# Designing a nanobody against a Nocardia STAS domain-containing protein

Target, a STAS domain-containing protein from Nocardia: MQGPRRKGLDGMGQQWSGFEIATEARDTAVVVTAAGEVDMVTAVRLREALDAAQRTSGIPTVLDLSRIDFFDSSGLEVLVDLHHRARLRVVASAAVRRPLGVTGLDRVLDVYDDLAAALAG

Starting nanobody, numbered sequentially along its chain: QVQLVESGGGLVQAGGSLRLSCAASGYTESIFLMGWFRQAPGKEREGVAAMIIRNGLTLYADSVKGRFTISRDKGKNTVYLQMDSLKPEDTATYYCAATESVGGLLEFAHWGQGTQVTVSS

The two are predicted to dock like this:
Amino acid sequence: MQGPRRKGLDGMGQQWSGFEIATEARDTAVVVTAAGEVDMVTAVRLREALDAAQRTSGIPTVLDLSRIDFFDSSGLEVLVDLHHRARLRVVASAAVRRPLGVTGLDRVLDVYDDLAAALAG
Amino acid sequence: QVQLVESGGGLVQAGGSLRLSCAASGYTESIFLMGWFRQAPGKEREGVAAMIIRNGLTLYADSVKGRFTISRDKGKNTVYLQMDSLKPEDTATYYCAATESVGGLLEFAHWGQGTQVTVSS
Repeated sequence: MQGPRRKGLDGMGQQWSGFEIATEARDTAVVVTAAGEVDMVTAVRLREALDAAQRTSGIPTVLDLSRIDFFDSSGLEVLVDLHHRARLRVVASAAVRRPLGVTGLDRVLDVYDDLAAALAG
Repeated sequence: QVQLVESGGGLVQAGGSLRLSCAASGYTESIFLMGWFRQAPGKEREGVAAMIIRNGLTLYADSVKGRFTISRDKGKNTVYLQMDSLKPEDTATYYCAATESVGGLLEFAHWGQGTQVTVSS
């Protein structure tokens, strides 16, 4: 049984497979928004989007993971790698905060409760 | 289980150096990340440096970047923290931690007993 389909990301070229990612350039930041589950398969798409965001601007990248329901070590590796290359601001859901807390990376990465806080940086 | 043993703490004058070691033993094949944390009296524990063991990617707290270096031996079972240009503000108990990933799921963090670093002016 399938739930309702989302319409909001069709114009951004994203897949309808339950993992969604979109990039929006704003005046002061590039915002990459992801929803669904980050695992070994979908982490590739997350990395690709963040790579592109960091190459196409001289302004900070904000990664909004507030709608992520599952986030594993593949996702953490992406965060560490991209943060190592250039500073990354991360908005984290509970599902993202848990592995960050277990690893202690929440004390080293720039983690925010919501997008407004992350944009204010 | 994973067991962690720290060594290398001590008393040093400001501007000096120390090298901490953390040896991991037990079921080490699933270790995803090893890192160093510190806690000074009256302060919260904070992350200092971390390494993803599989690929050697590193992350540093801003307060230590450029002065501290995390590294590992060939076997990936021992990590080191080289601490140069030490300041009195670096005085703390330093803890090694390791987080396992099993099937991508992050499990409990394992902690060492801590080693004292004291930097005198």

All structures and binding effects described here come from computation, and none has been measured in a laboratory.

## 1. What happens on changing leucine 33 to tyrosine?

Prediction: The substitution is expected to reduce affinity sharply. In CDR1, Leu33 rests against target Leu105. Tyrosine keeps that contact, touches target Thr103 and hydrogen-bonds to its backbone. However, binder Arg45 loses its backbone hydrogen bond to target Arg107, and binder Leu106 leaves Thr103, suggesting that the larger ring unsettles the surrounding fit. The starting sequence remains the working design.

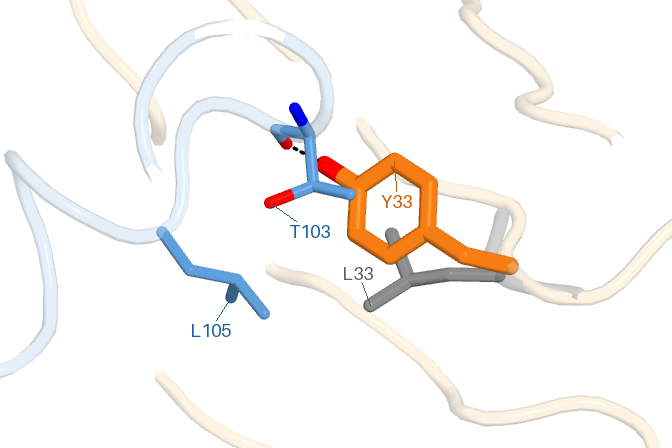
Leucine 33 to tyrosine near target Thr103 and Leu105, with the old side chain gray, the new one orange and target residues blue. These views use one predicted model apiece and draw its polar contacts as dashes; the text follows the consensus of the predictions, so the two can differ.

## 2. What is the effect of asparagine 55 to aspartate?

Prediction: This variant is expected to be a much weaker binder. Asn55, in CDR2, only grazes target Glu77. Aspartate has nearly the same shape but puts a negative charge beside that glutamate, so repulsion is the likely cause. Asn55 stays.

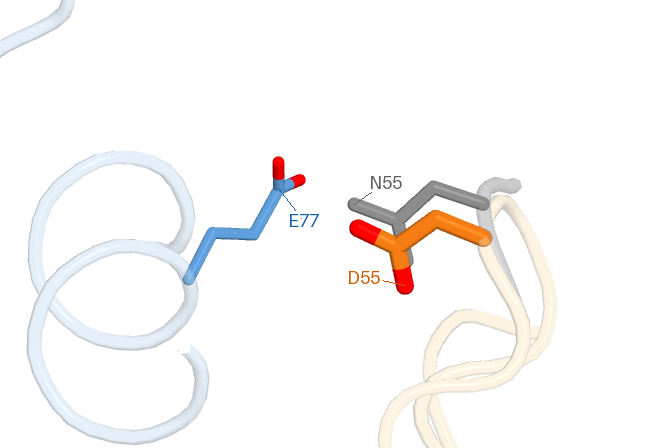
Asparagine 55 to aspartate, beside target Glu77.

## 3. How does glycine 104 to histidine fare?

Prediction: The change is predicted to be harmless, with no clear benefit. The binder's Gly104, in CDR3, hydrogen-bonds through its backbone to target Ser73. Histidine preserves this, lies against target Asp72 and adds hydrogen bonds to target Ser73 and Ser74. Binder Ser101 meanwhile loses its bond to Ser73, which may cancel the gain. The working design keeps glycine.

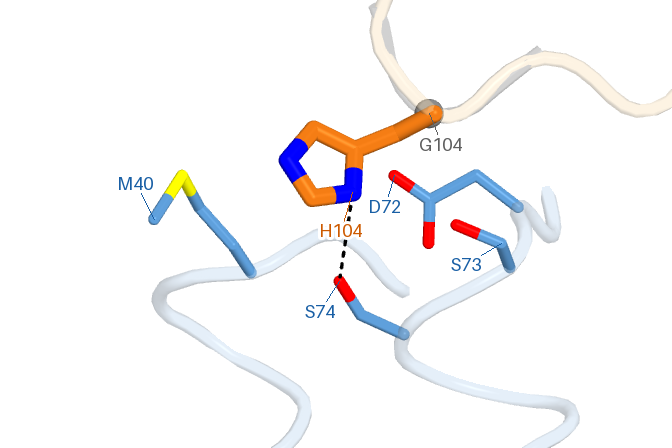
Glycine 104 to histidine, with target Met40, Asp72, Ser73 and Ser74.

## 4. What comes of alanine 50 to phenylalanine?

Prediction: This substitution is expected to enhance affinity. The small Ala50 of CDR2 hardly reaches target Leu105, whereas the phenylalanine ring settles against target Gly104, Leu105 and Val108. It probably fills vacant space and shields a nonpolar patch from water. Phe50 enters the working design.

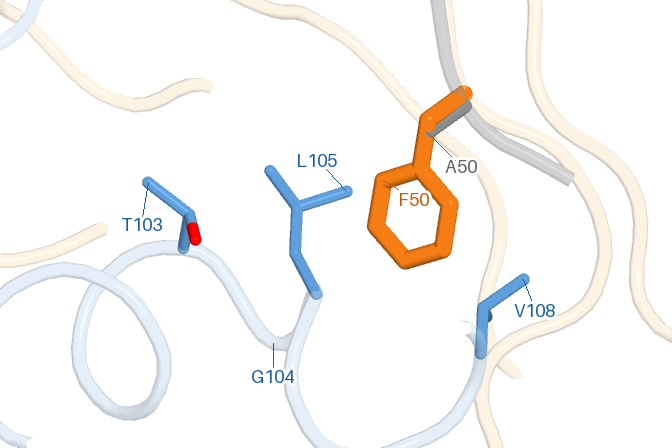
Alanine 50 to phenylalanine, among target Thr103, Gly104, Leu105 and Val108.

## 5. How does leucine 57 to serine compare?

Prediction: The variant outperforms the working design in silico. Leu57, in CDR2, presses a hydrocarbon side chain against the charged target Asp81. Serine offers that carboxylate a hydrogen bond instead, and binder Asn55 now bonds to Asp81 too. A small hydroxyl group seems better suited to this acidic spot. Ser57 is carried forward alongside Phe50.

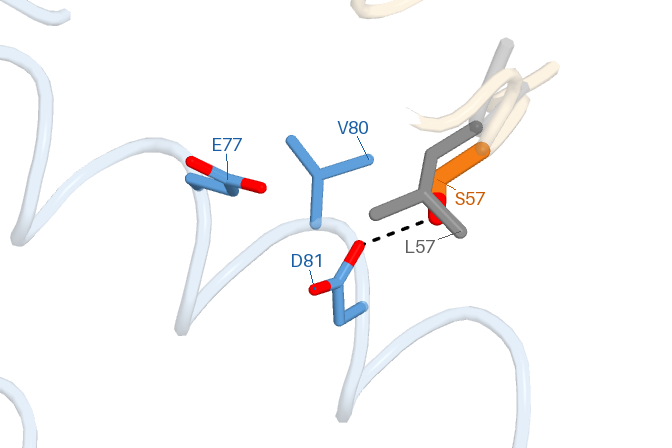
Leucine 57 to serine, near target Glu77, Val80 and Asp81.

## 6. What does leucine 106 to methionine do?

Prediction: Affinity is expected to stay about the same. In the working design, Leu106 of CDR3 sits against target Ser73, Leu76 and Pro99. The longer, more flexible methionine also reaches target Val102 and Thr103, but binder Gly104 loses a backbone hydrogen bond to Ser73. The added packing may be offset by that loss, and the substitution is not adopted.

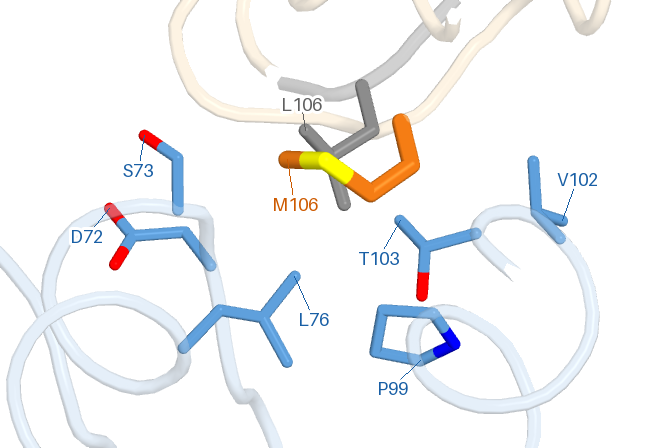
Leucine 106 to methionine, with target Asp72, Ser73, Leu76, Pro99, Val102 and Thr103.

## 7. What follows from leucine 33 to isoleucine?

Prediction: The swap is predicted to be very harmful. Leu33 at this stage nestles against target Thr103 and Leu105, while isoleucine only brushes target Leu76 and Leu105. Binder Gly104 also gives up a backbone hydrogen bond to target Ser73. Isoleucine is the same size as leucine but branches nearer the backbone, so this result and the tyrosine one suggest a site particular about shape. Leu33 is retained.

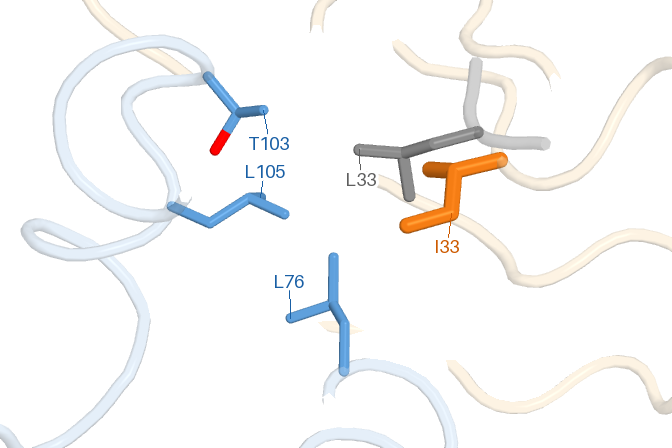
Leucine 33 to isoleucine, near target Leu76, Thr103 and Leu105.

## 8. What is the result of asparagine 55 to glutamine?

Prediction: This variant underperforms in silico. Asn55 now hydrogen-bonds to target Glu77 and Asp81, but the longer glutamine merely leans on Glu77. Elsewhere, binder Phe32 gains contact with Glu77 and binder Arg45 a backbone bond to target Arg107, while binder Leu33 leaves target Thr103 and binder Gly104 loses a backbone bond to target Ser73. The extra length probably misplaces the amide, and the working design keeps asparagine.

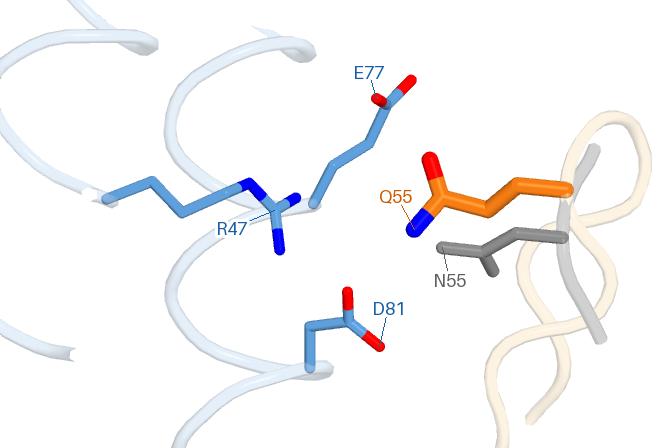
Asparagine 55 to glutamine, with target Arg47, Glu77 and Asp81.

## 9. What about the binder's leucine 105 to phenylalanine?

Prediction: The substitution is predicted to be neutral. Both leucine and phenylalanine at this CDR3 position lie against target Phe70. Either nonpolar side chain seems adequate, and pairing aromatic rings brings no evident advantage. Leucine stays.

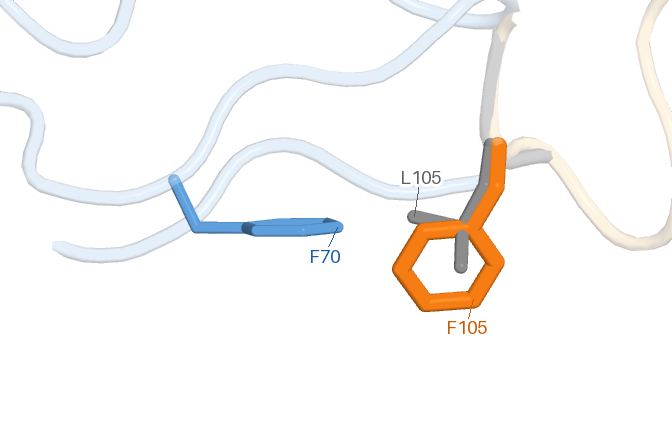
The binder's leucine 105 to phenylalanine, beside target Phe70.

## 10. How does serine 57 to tyrosine turn out?

Prediction: The change is expected to hurt badly. Ser57 hydrogen-bonds to target Asp81, but with tyrosine the modelling finds no reliable arrangement of the complex, so new contacts cannot be described. Tyrosine carries its hydroxyl on a long, rigid ring, and since leucine also does less well than serine, space may be limited here. Ser57 remains.

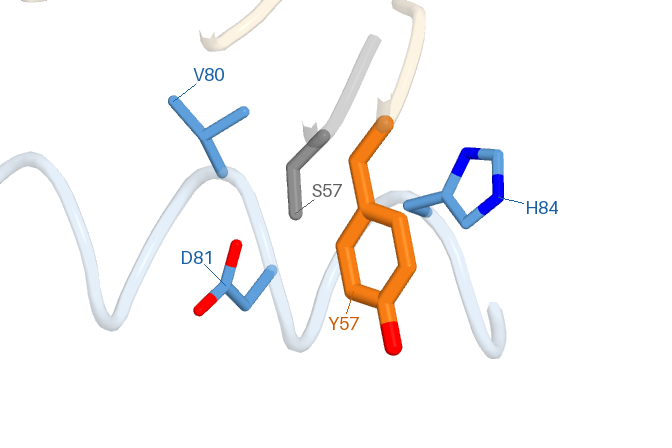
Serine 57 to tyrosine, with target Val80, Asp81 and His84.

## 11. Where does asparagine 55 to glutamate lead?

Prediction: A weaker binder is expected. Asparagine's hydrogen bonds to target Glu77 and Asp81 give way to a negative side chain lying against Glu77. Binder Arg45 gains a backbone bond to target Arg107, while binder Gly104 loses one to target Ser73. Repulsion probably contributes, as with aspartate, but neutral glutamine also falls short, so the site appears to favor a short, uncharged hydrogen-bond donor. The working design is unchanged.

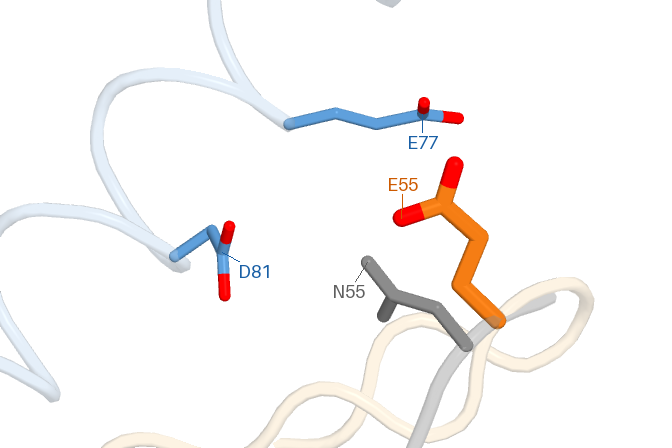
Asparagine 55 to glutamate, near target Glu77 and Asp81.

## 12. What happens with phenylalanine 50 to aspartate?

Prediction: A large reduction in affinity is expected. Phe50 covers target Gly104, Leu105 and Val108, and with aspartate the nanobody can no longer be placed dependably on the target. The likely reason is that the ring's packing is lost and a charge, costly to bury, faces a nonpolar surface. Phe50 is kept.

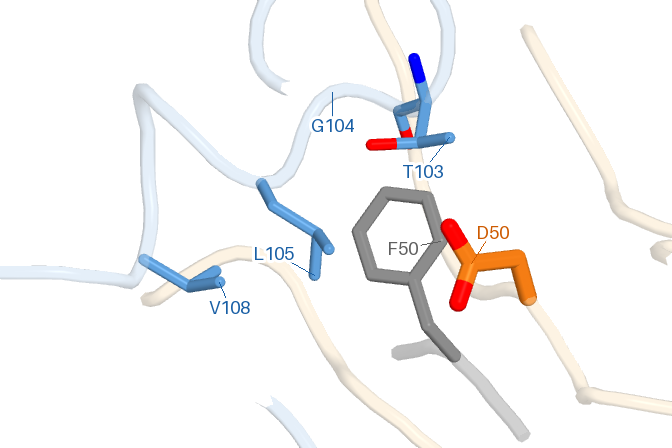
Phenylalanine 50 to aspartate, with target Thr103, Gly104, Leu105 and Val108.

## 13. What is the effect of leucine 106 to isoleucine?

Prediction: This substitution is predicted to be helpful. Isoleucine keeps leucine's contacts with target Ser73, Leu76 and Pro99 and adds target Val102. Methionine also reaches Val102 without an overall benefit, so that contact alone is not the explanation. Isoleucine may succeed because it extends the packing while leaving binder Gly104's bonds to Ser73 intact. Ile106 joins the working design.

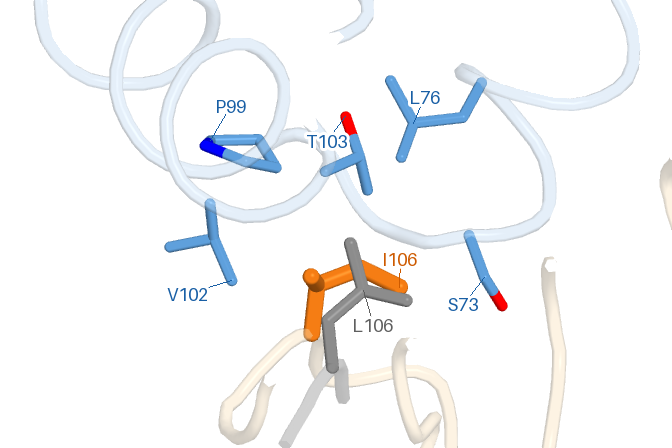
Leucine 106 to isoleucine, among target Ser73, Leu76, Pro99, Val102 and Thr103.

## 14. How does the binder's glycine 104 to glutamine fare?

Prediction: It is expected to hurt binding. Glutamine retains glycine's backbone bonds to target Ser73, touches target Asp72 and adds hydrogen bonds to target Ser73 and Ser74. Binder Ile106 also gains a backbone bond to target Arg98, and binder Lys65 moves away from the like-charged target Arg87. These changes look favorable, and histidine makes the same local contacts harmlessly, so the contacts do not account for the outcome. Glycine stays.

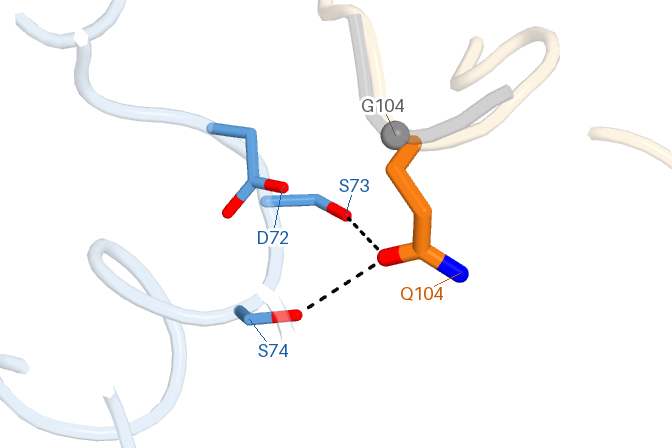
Glycine 104 to glutamine, near target Asp72, Ser73 and Ser74.

## 15. What comes of serine 101 to proline?

Prediction: The variant underperforms by a wide margin in silico. Ser101, in CDR3, hydrogen-bonds to target Ser73, whereas proline only rests against it, and binder Ile106 loses contact with target Pro99. The histidine 104 variant loses the same hydrogen bond without net harm, so proline's rigid backbone may also be distorting the loop. Ser101 is retained.

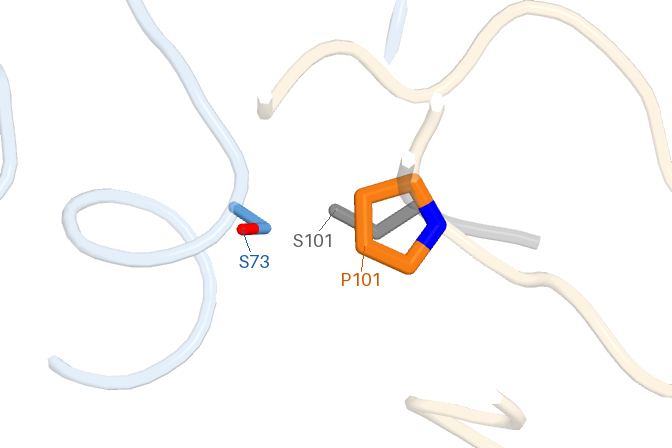
Serine 101 to proline, beside target Ser73.

## Which design comes out best?

The best design combines alanine 50 to phenylalanine, leucine 57 to serine and leucine 106 to isoleucine. It is expected to be a much stronger binder than the starting nanobody, and its interface is modelled with confidence.

Final sequence: QVQLVESGGGLVQAGGSLRLSCAASGYTESIFLMGWFRQAPGKEREGVAFMIIRNGSTLYADSVKGRFTISRDKGKNTVYLQMDSLKPEDTATYYCAATESVGGLIEFAHWGQGTQVTVSS

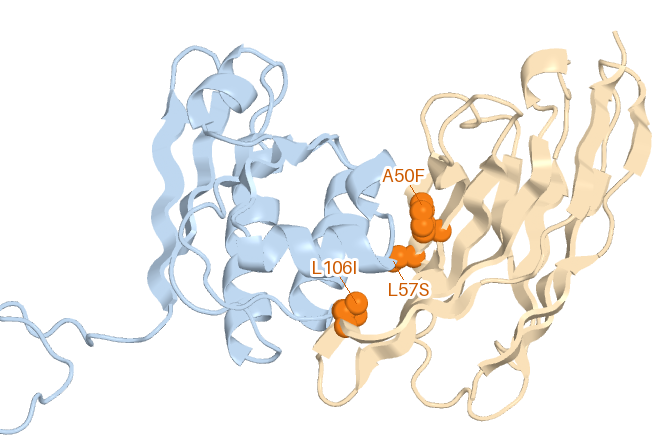
The whole final complex, with the target pale blue, the binder pale orange and the side chains that differ from the start as orange spheres.

## What does this target want from a binder?

The predictions favor closely fitted nonpolar side chains over the target's hydrophobic surface. These are an aromatic ring at binder position 50 against target Gly104, Leu105 and Val108, leucine at 33 against target Leu105, and isoleucine at 106 against target Leu76, Pro99 and Val102. At binder position 105, leucine or phenylalanine serves against target Phe70.

At the target's acidic Glu77 and Asp81, they favor the small, neutral hydrogen-bond donors Asn55 and Ser57. Around target Ser73, they favor keeping binder Ser101 and the backbone bonds of binder Gly104. The modelled interface also relies on untested positions: binder Phe32, Phe37, Ile52 and Leu59 supply packing, while binder Glu44, Arg54 and Asp62 form salt bridges with target Arg107, Glu77 and Arg87, respectively.

In the binder, the predictions argue against negative charge at 50 or 55, a longer side chain at 55, bulk at 57, tyrosine or isoleucine at 33, proline at 101 and glutamine at 104. Extra contacts alone do not ensure better predicted binding, and a new side chain seems to help most when it suits its patch and leaves neighboring interactions in place.